Substitutions in an antibody Fv against a Rhizobium DUF982 protein

The target is a DUF982 domain-containing protein from Rhizobium, possibly just one domain of it. Its binding site is mostly helical and mixes charged with hydrophobic side chains. No lab measurements are involved: every structure and effect comes from computational prediction.

Target sequence: MLRVKRDSFGGPAGNAVPSLGEIGGRVFVLEAVATTALTRLLRHCAADGQTEHIEALRRAIERKCREANLPEAQIAAASEYAQELFKDAMERAGKTPVIGQ

Starting Fv: VH: QVQLQHSGGGLEQPGGSLRISCAASGFPVGLYSMSWVRQAPGKGLQWVSTIKVVLNPLHYADSVRGRFTVSRDTSKNMVYLQMNSLRVEDTALYYCVKQGKGNTFWGQGTLVTVSS VL: DIQMTQSPATLSVSPGETVTLSCRASQSVYSIVAWYRHKAGQAPMILVSGASGRGSGAPARFSGSGYGTEFTLTITSLQSEDFAVYYCLQDLFTPYTFGQGTKVEVK

This is the structural model for those sequences.
């Protein structure tokens, strides 16, 4: 008789649920990819195109959060996190890239 | 009801050290960027440090880099500013700030005095 | 570092007047500018974020505008609690920088 266990076969077997450390590593990679990609996009846009892209992303994130039925407090925290990512990319895009230096 | 309760201010000698603290309630400090801003007597507002929620989270004004360390303890919901190698020009009222687009919130501040 | 230059330095006005305060950035900060009211003995209060977004809890008489390097704060029907110092802040480029402040005082 097999019982259904919630990752009970040792937990950190690597096949059921990632550890907090593994999740943290994935978040760092996703942040790096997102900020790098957004920075490059913004560098190829005129100033009003930059604003348009950022506002469209902000609206899409809020919409996705509401579609997922996140509580308003969680949407607020997620929106603030997204704002910090956007500011990182905008700051990097506003500096002259130092290629090969 | 966001609240930021300051502690740890006081008088120190130049070259001394002091840790000031900010106890947060109504929000988790790990999910928001938190800043320290100071106002020296008779002067305007000056940004000191920010601990962000993104990559490369620690940022400092040039005047304090290498001497001050910002940190947080999410289990106690606290933000700290460790101030080492204090100088007379560090004398100021220090504010803890919860960052937010329209929701930025400031504590009432704690006074740090550095004098001989 | 980005300088934020406020004008005027001091403004003497009567209650009920409409005033406009200015802030100029030394380079573009897009719309990443906030405005604060700071009364002596109290914590600063955010009035505007993102150049034009009214802060949570900010009275409706406060409005902001601007993009790039030129920003304004308008206070309609000035109230007694509005006699204070006002600061603009850019928080896009580290180091984040405040303007030097505009003191609004009773005539």
């Amino acid at each position: 008789m097999l019982r259904v266990k919630r990752d009970s076969f040792g937990g950190p077997a690597g096949n059921a649920v990632p550890s907090l450390g593994e999740i943290g590593g994935r978040v760092f990679v996703l942040e790096a990819v997102a900020t790098t990609a957004l920075t490059r996009l913004l560098r190829h846009c005129a100033a009003d195109g930059q604003t348009e892209h950022i506002e469209a992303l902000r609206r899409a994130i809020e919409r996705k959060c509401r579609e997922a039925n996140l509580p308003e407090a969680q949407i607020a925290a997620a929106s603030e996190y997204a704002q910090e990512l956007f500011k990182d990319a905008m700051e990097r895009a506003g500096k002259t890239p130092v290629i090969g230096q | 009801q966001v609240q930021l309760q300051h502690s740890g201010g006081g008088l120190e000698q130049p070259g001394g050290s002091l840790r000031i603290s900010c106890a947060a309630s109504g929000f988790p400090v790990g999910l928001y960027s938190m800043s320290w801003v100071r106002q020296a007597p008779g002067k305007g507002l000056q940004w000191v440090s920010t601990i962000k929620v993104v990559l490369n989270p620690l940022h400092y004004a040039d005047s304090v880099r290498g001497r001050f360390t910002v940190s947080r303890d999410t289990s106690k919901n606290m933000v700290y500013l460790q101030m080492n190698s204090l100088r007379v020009e560090d004398t100021a009222l220090y504010y803890c700030v919860k960052q937010g687009k329209g929701n930025t919130f400031w504590g009432q501040g704690t006074l740090v005095t550095v004098s001989s | 570092d980005i300088q934020m230059t406020q004008s005027p330095a001091t403004l003497s006005v009567s209650p009920g007047e409409t005033v406009t305060l200015s802030c100029r950035a030394s380079q573009s900060v897009y719309s990443i500018v906030a405005w604060y009211r700071h009364k002596a003995g109290q914590a600063p209060m955010i009035l505007v974020s993102g150049a034009s977004g009214r802060g949570s809890g900010a009275p409706a008489r406060f409005s902001g505008s601007g993009y790039g390097t030129e920003f304004t704060l308008t206070i309609t029907s000035l109230q007694s609690e509005d006699f204070a110092v006002y600061y603009c802040l850019q928080d896009l480029f580290t180091p984040y920088t405040f303007g030097q402040g505009t003191k609004v005082e009773v005539k």

Binder residues are marked HC (heavy chain) or LC (light chain), unmarked residues are the target's, and numbering is sequential along each chain. Initially, HC CDR2 lies against F28, E31 and the stretch from Y81 to D88, while LC CDR3 covers K87 to G94. Each mutant is compared with the parent sequence, the best design so far.

HC S33K/V53A/L55Y ranks lower than the parent sequence. HC K33 gains a salt bridge to E84 but sits near the like-charged K87. HC Y55 adds hydrogen bonds to T35 and R92, while the small HC A53 gives up valine's packing on Y81 and E84. New polar contacts evidently do not guarantee a gain.

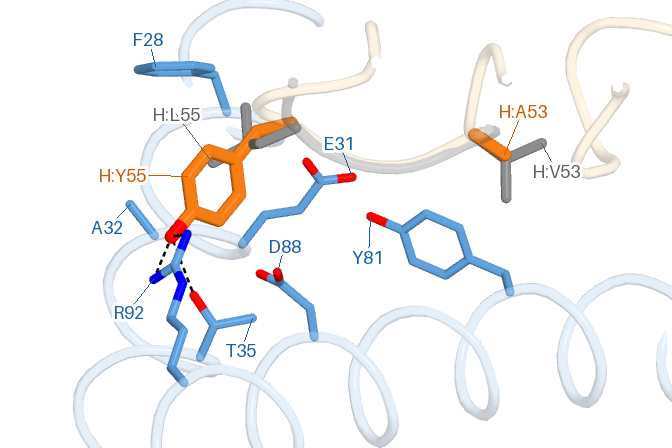
HC L55Y and V53A near F28, E31, T35, Y81 and R92, with old side chains gray, new ones orange and target residues blue. Dashes in these pictures mark polar contacts in a single prediction; the discussion ignores those that don't recur across predictions.

For HC Y32F/V53A with LC Y30F, the predicted effect is negative. HC F32 keeps tyrosine's packing and adds A76, but HC A53 again only grazes Y81. Lacking a hydroxyl, LC F30 loses the hydrogen bond to Q50. Either loss could matter.

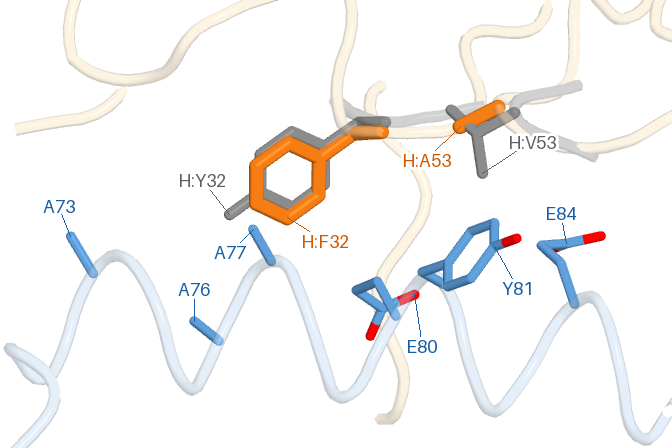
HC Y32F and V53A beside A76, A77, E80, Y81 and E84.

HC V53F/V54R with LC I32M ranks lower. HC R54 bridges to the acidic E31 and D88, and LC M32 adds packing on K87. However, HC F53 no longer rests on E84, and LC D91 loses its salt bridge to K87. The larger side chains may disturb their neighbours.

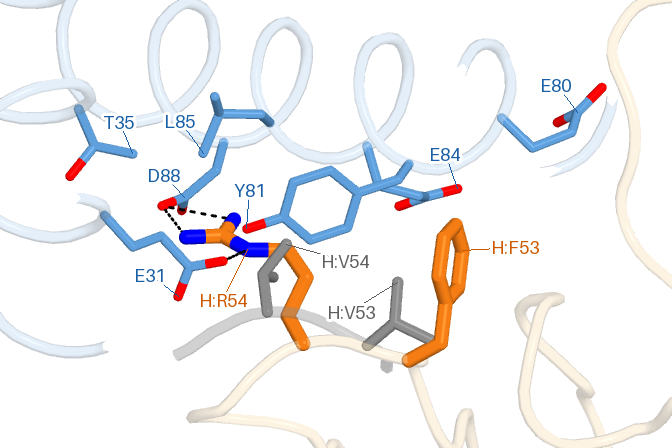
HC V54R and V53F among E31, Y81, E84, L85 and D88.

HC S33F/G100N with LC L92I has a strongly negative predicted effect. The complex cannot be placed reliably, so its contacts offer no explanation. Both HC substitutions enlarge small residues, near E84 and E80 respectively, making crowding one possibility.

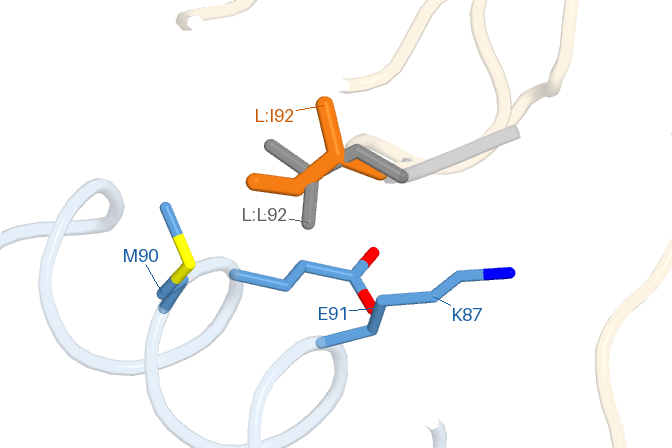
LC L92I beside K87, M90 and E91.

HC L31Y with LC L92F/F93D ranks lower. HC Y31 still contacts A77, but LC F92 loses leucine's packing on K87. LC D93 gives up the ring's contact with G94 and puts a negative charge beside E91, a plausible source of repulsion.

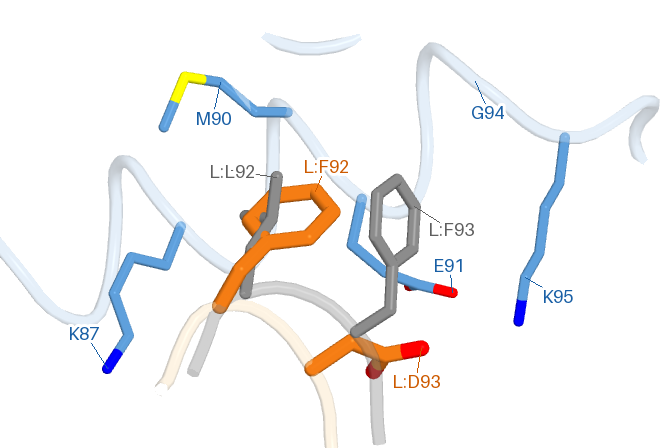
LC L92F and F93D near K87, M90, E91 and G94.

The predicted effect of HC Y32E with LC Y30F is negative. At HC 32, a ring resting on A77 and E80 becomes a carboxylate close to the like-charged E80. LC F30 again forfeits the Q50 hydrogen bond, and the two costs cannot be separated.

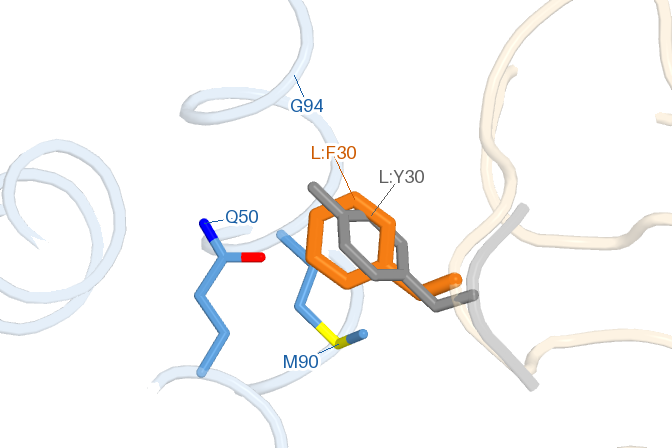
LC Y30F with Q50, M90 and G94.

HC S33Y with LC F93L ranks far lower. No dependable binding arrangement emerges, so new contacts cannot be read. An aromatic ring at HC 33 has now twice accompanied this result, hinting at limited room beside E84.

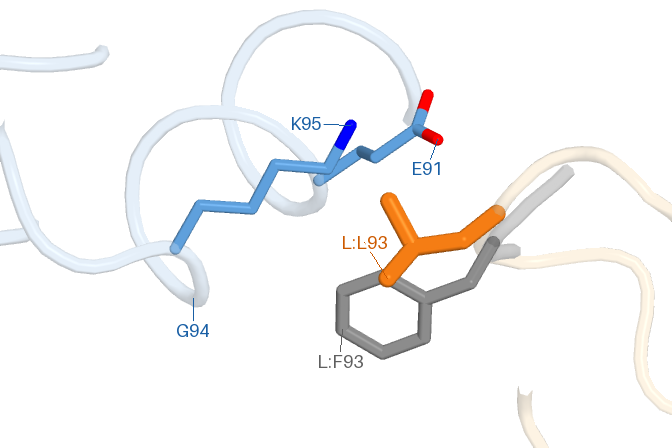
LC F93L near E91, G94 and K95, with the mutant overlaid on the earlier design's pose.

HC G100D with LC V33Y/A51V ranks higher. LC V51 reaches Q83, which alanine did not steadily contact, while LC Y33 makes no lasting target contact. Nearby, LC I32 gains packing on K87 and HC S33 hydrogen-bonds to E80. The added packing may outweigh having HC D100 near the like-charged E80. All three substitutions enter the parent sequence.

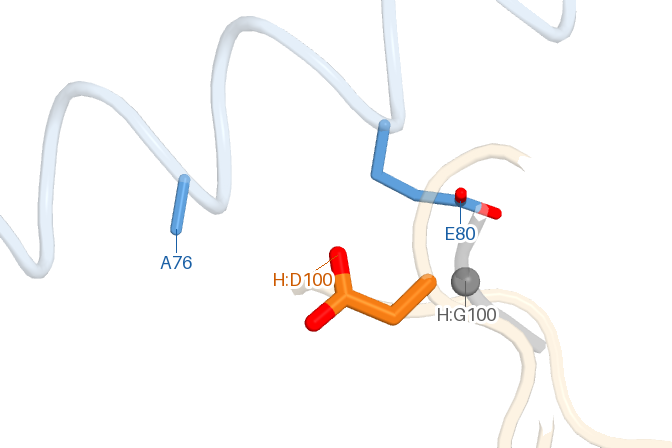
HC G100D near A76 and E80.

HC P57R/D100G has a positive predicted effect. Where proline made no steady contact, HC R57 forms a salt bridge with D88, despite the nearby positive R92. HC K52 gives up its own bridge to D88, and HC S33 now hydrogen-bonds to E84. Restoring glycine removes the negative charge beside E80, so either substitution could be helping. This mutant becomes the parent sequence.

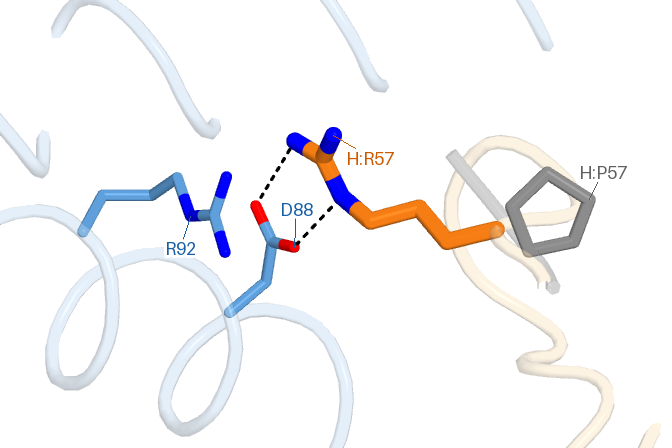
HC P57R with D88 and R92, with the old binder overlaid on the new pose.

HC S33Y with LC F93Y ranks far lower. HC Y33 packs on E84 in place of serine's hydrogen bond, and HC K52 loses a salt bridge to that same glutamate. LC Y93 keeps E91 but loses G94. The disrupted polar contacts around E84 look the likelier cause.

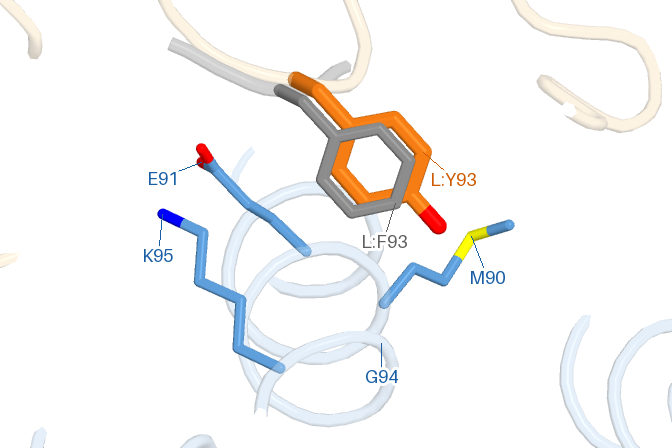
LC F93Y beside M90, E91, G94 and K95.

LC D91E/F93Y ranks about level with the parent sequence, which is retained. LC E91 keeps the backbone hydrogen bond to K87 but not the salt bridge, and LC Y93 again loses G94. Both losses seem tolerable here, pointing to HC S33Y as the main problem in the previous mutant.

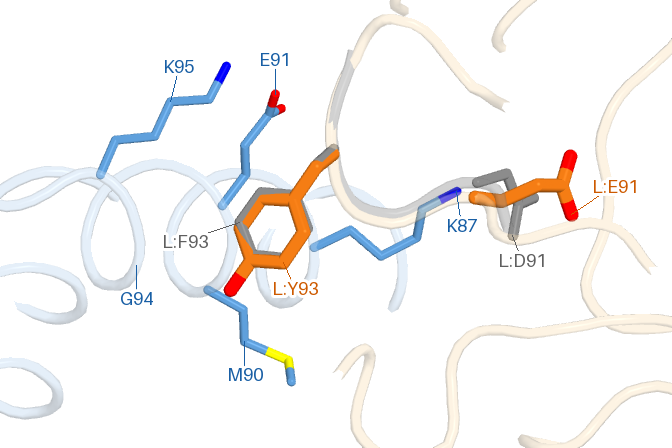
LC F93Y and D91E near K87, M90, E91 and G94.

For HC V53I/R57L with LC L92I, the predicted effect is negative. Both isoleucines keep their predecessors' packing partners, whereas the uncharged HC L57 only brushes D88. The missing salt bridge is the most evident explanation, though it is not tested alone.

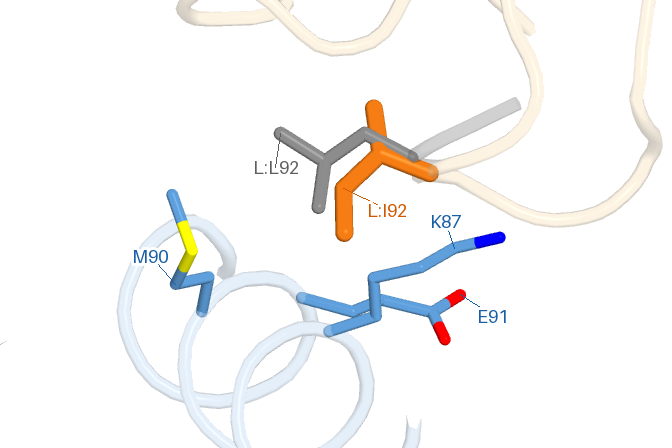
LC L92I against K87, M90 and E91.

HC S33I/V53L ranks far lower. HC I33 packs on E84 but cannot replace the hydroxyl's hydrogen bond, and HC L53 loses Y81. HC K52 switches its salt bridge from E84 to E91. Covering E84 with hydrocarbon while removing its polar partners is probably costly.

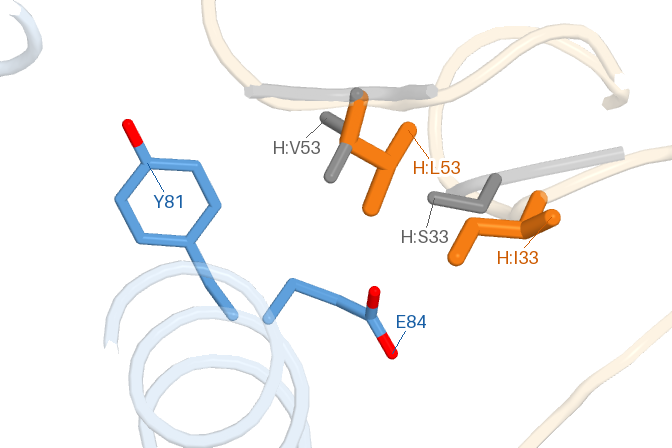
HC V53L and S33I beside Y81 and E84.

HC L55G/K101L has a negative predicted effect. HC G55 keeps the backbone hydrogen bond to E31 but has no side chain to pack on F28, E31 and A32. HC L101 removes a positive charge near R58 and packs on S79, E80 and Q83, yet loses the hydrogen bonds to S79 and E80. Any relief from repulsion apparently falls short of these losses.

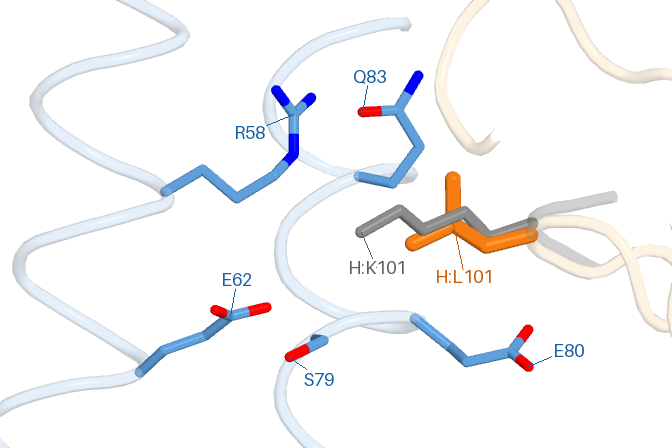
HC K101L among R58, S79, E80 and Q83.

HC L55V with LC Y30D/D91G ranks far lower. The shorter HC V55 loses F28, A32 and the backbone bond to E31. LC D30 retains M90 but loses A47 and Q50, and LC G91 cannot form a salt bridge with K87. Weakening several regions together may explain the size of the drop.

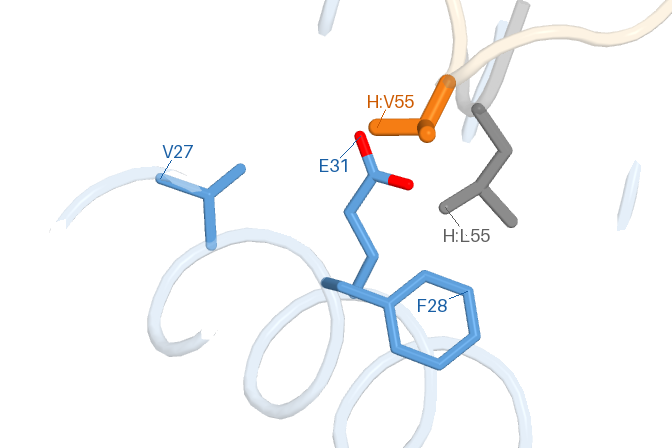
HC L55V near V27, F28 and E31, with the old binder overlaid on the new pose.

HC V53P/G100S leaves the ranking essentially unchanged. HC P53 keeps E84 but loses Y81, while HC S100 adds a hydrogen bond to E80. HC K52 loses its E84 salt bridge as HC S33 gains a backbone bond there. These changes may offset one another, so neither lost contact appears indispensable. The parent sequence stays.

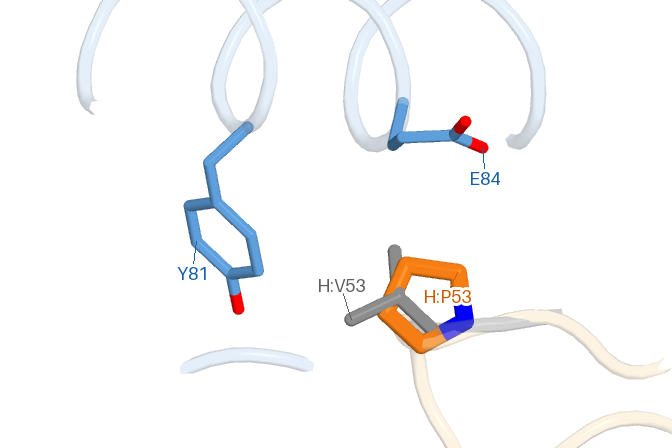
HC V53P beside Y81 and E84.

The best design overall carries HC P57R and LC V33Y/A51V, with HC 100 back to glycine. It ranks far higher than the start, and its interface is predicted with confidence.

Final Fv: VH: QVQLQHSGGGLEQPGGSLRISCAASGFPVGLYSMSWVRQAPGKGLQWVSTIKVVLNRLHYADSVRGRFTVSRDTSKNMVYLQMNSLRVEDTALYYCVKQGKGNTFWGQGTLVTVSS VL: DIQMTQSPATLSVSPGETVTLSCRASQSVYSIYAWYRHKAGQAPMILVSGVSGRGSGAPARFSGSGYGTEFTLTITSLQSEDFAVYYCLQDLFTPYTFGQGTKVEVK

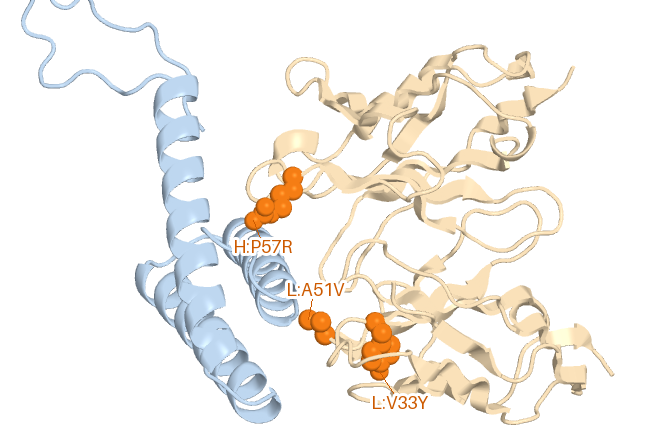
The final complex, with the target pale blue, the binder pale orange and side chains that differ from the start as orange spheres.

Because substitutions come in groups, the lessons for individual positions are inferences. The predictions favor polar partners for the target's acidic residues: a small serine at HC 33 for E84, supported by HC K52, and an arginine at HC 57 for D88. Around them, they favor compact hydrophobic residues at HC 53 and 54, leucine at HC 55 to reach F28 and A32, and a lysine at HC 101 that hydrogen-bonds to S79 and E80.

On the light chain, they favor tyrosine at LC 30 for Q50 and M90, and valine at LC 51 against Q83, accompanied by LC Y33. The stretch from K87 to E91 is matched by an acidic residue at LC 91, leucine at LC 92, an aromatic ring at LC 93 and hydrogen bonds from LC T94.

The clearest thing to avoid is bulk at HC 33, since every mutant that enlarges it ranks lower, usually far lower. The predictions also discourage shortening HC L55, dropping the LC Y30 hydroxyl, and replacing the rings at HC 32 or LC 93 with acids that face the target's glutamates.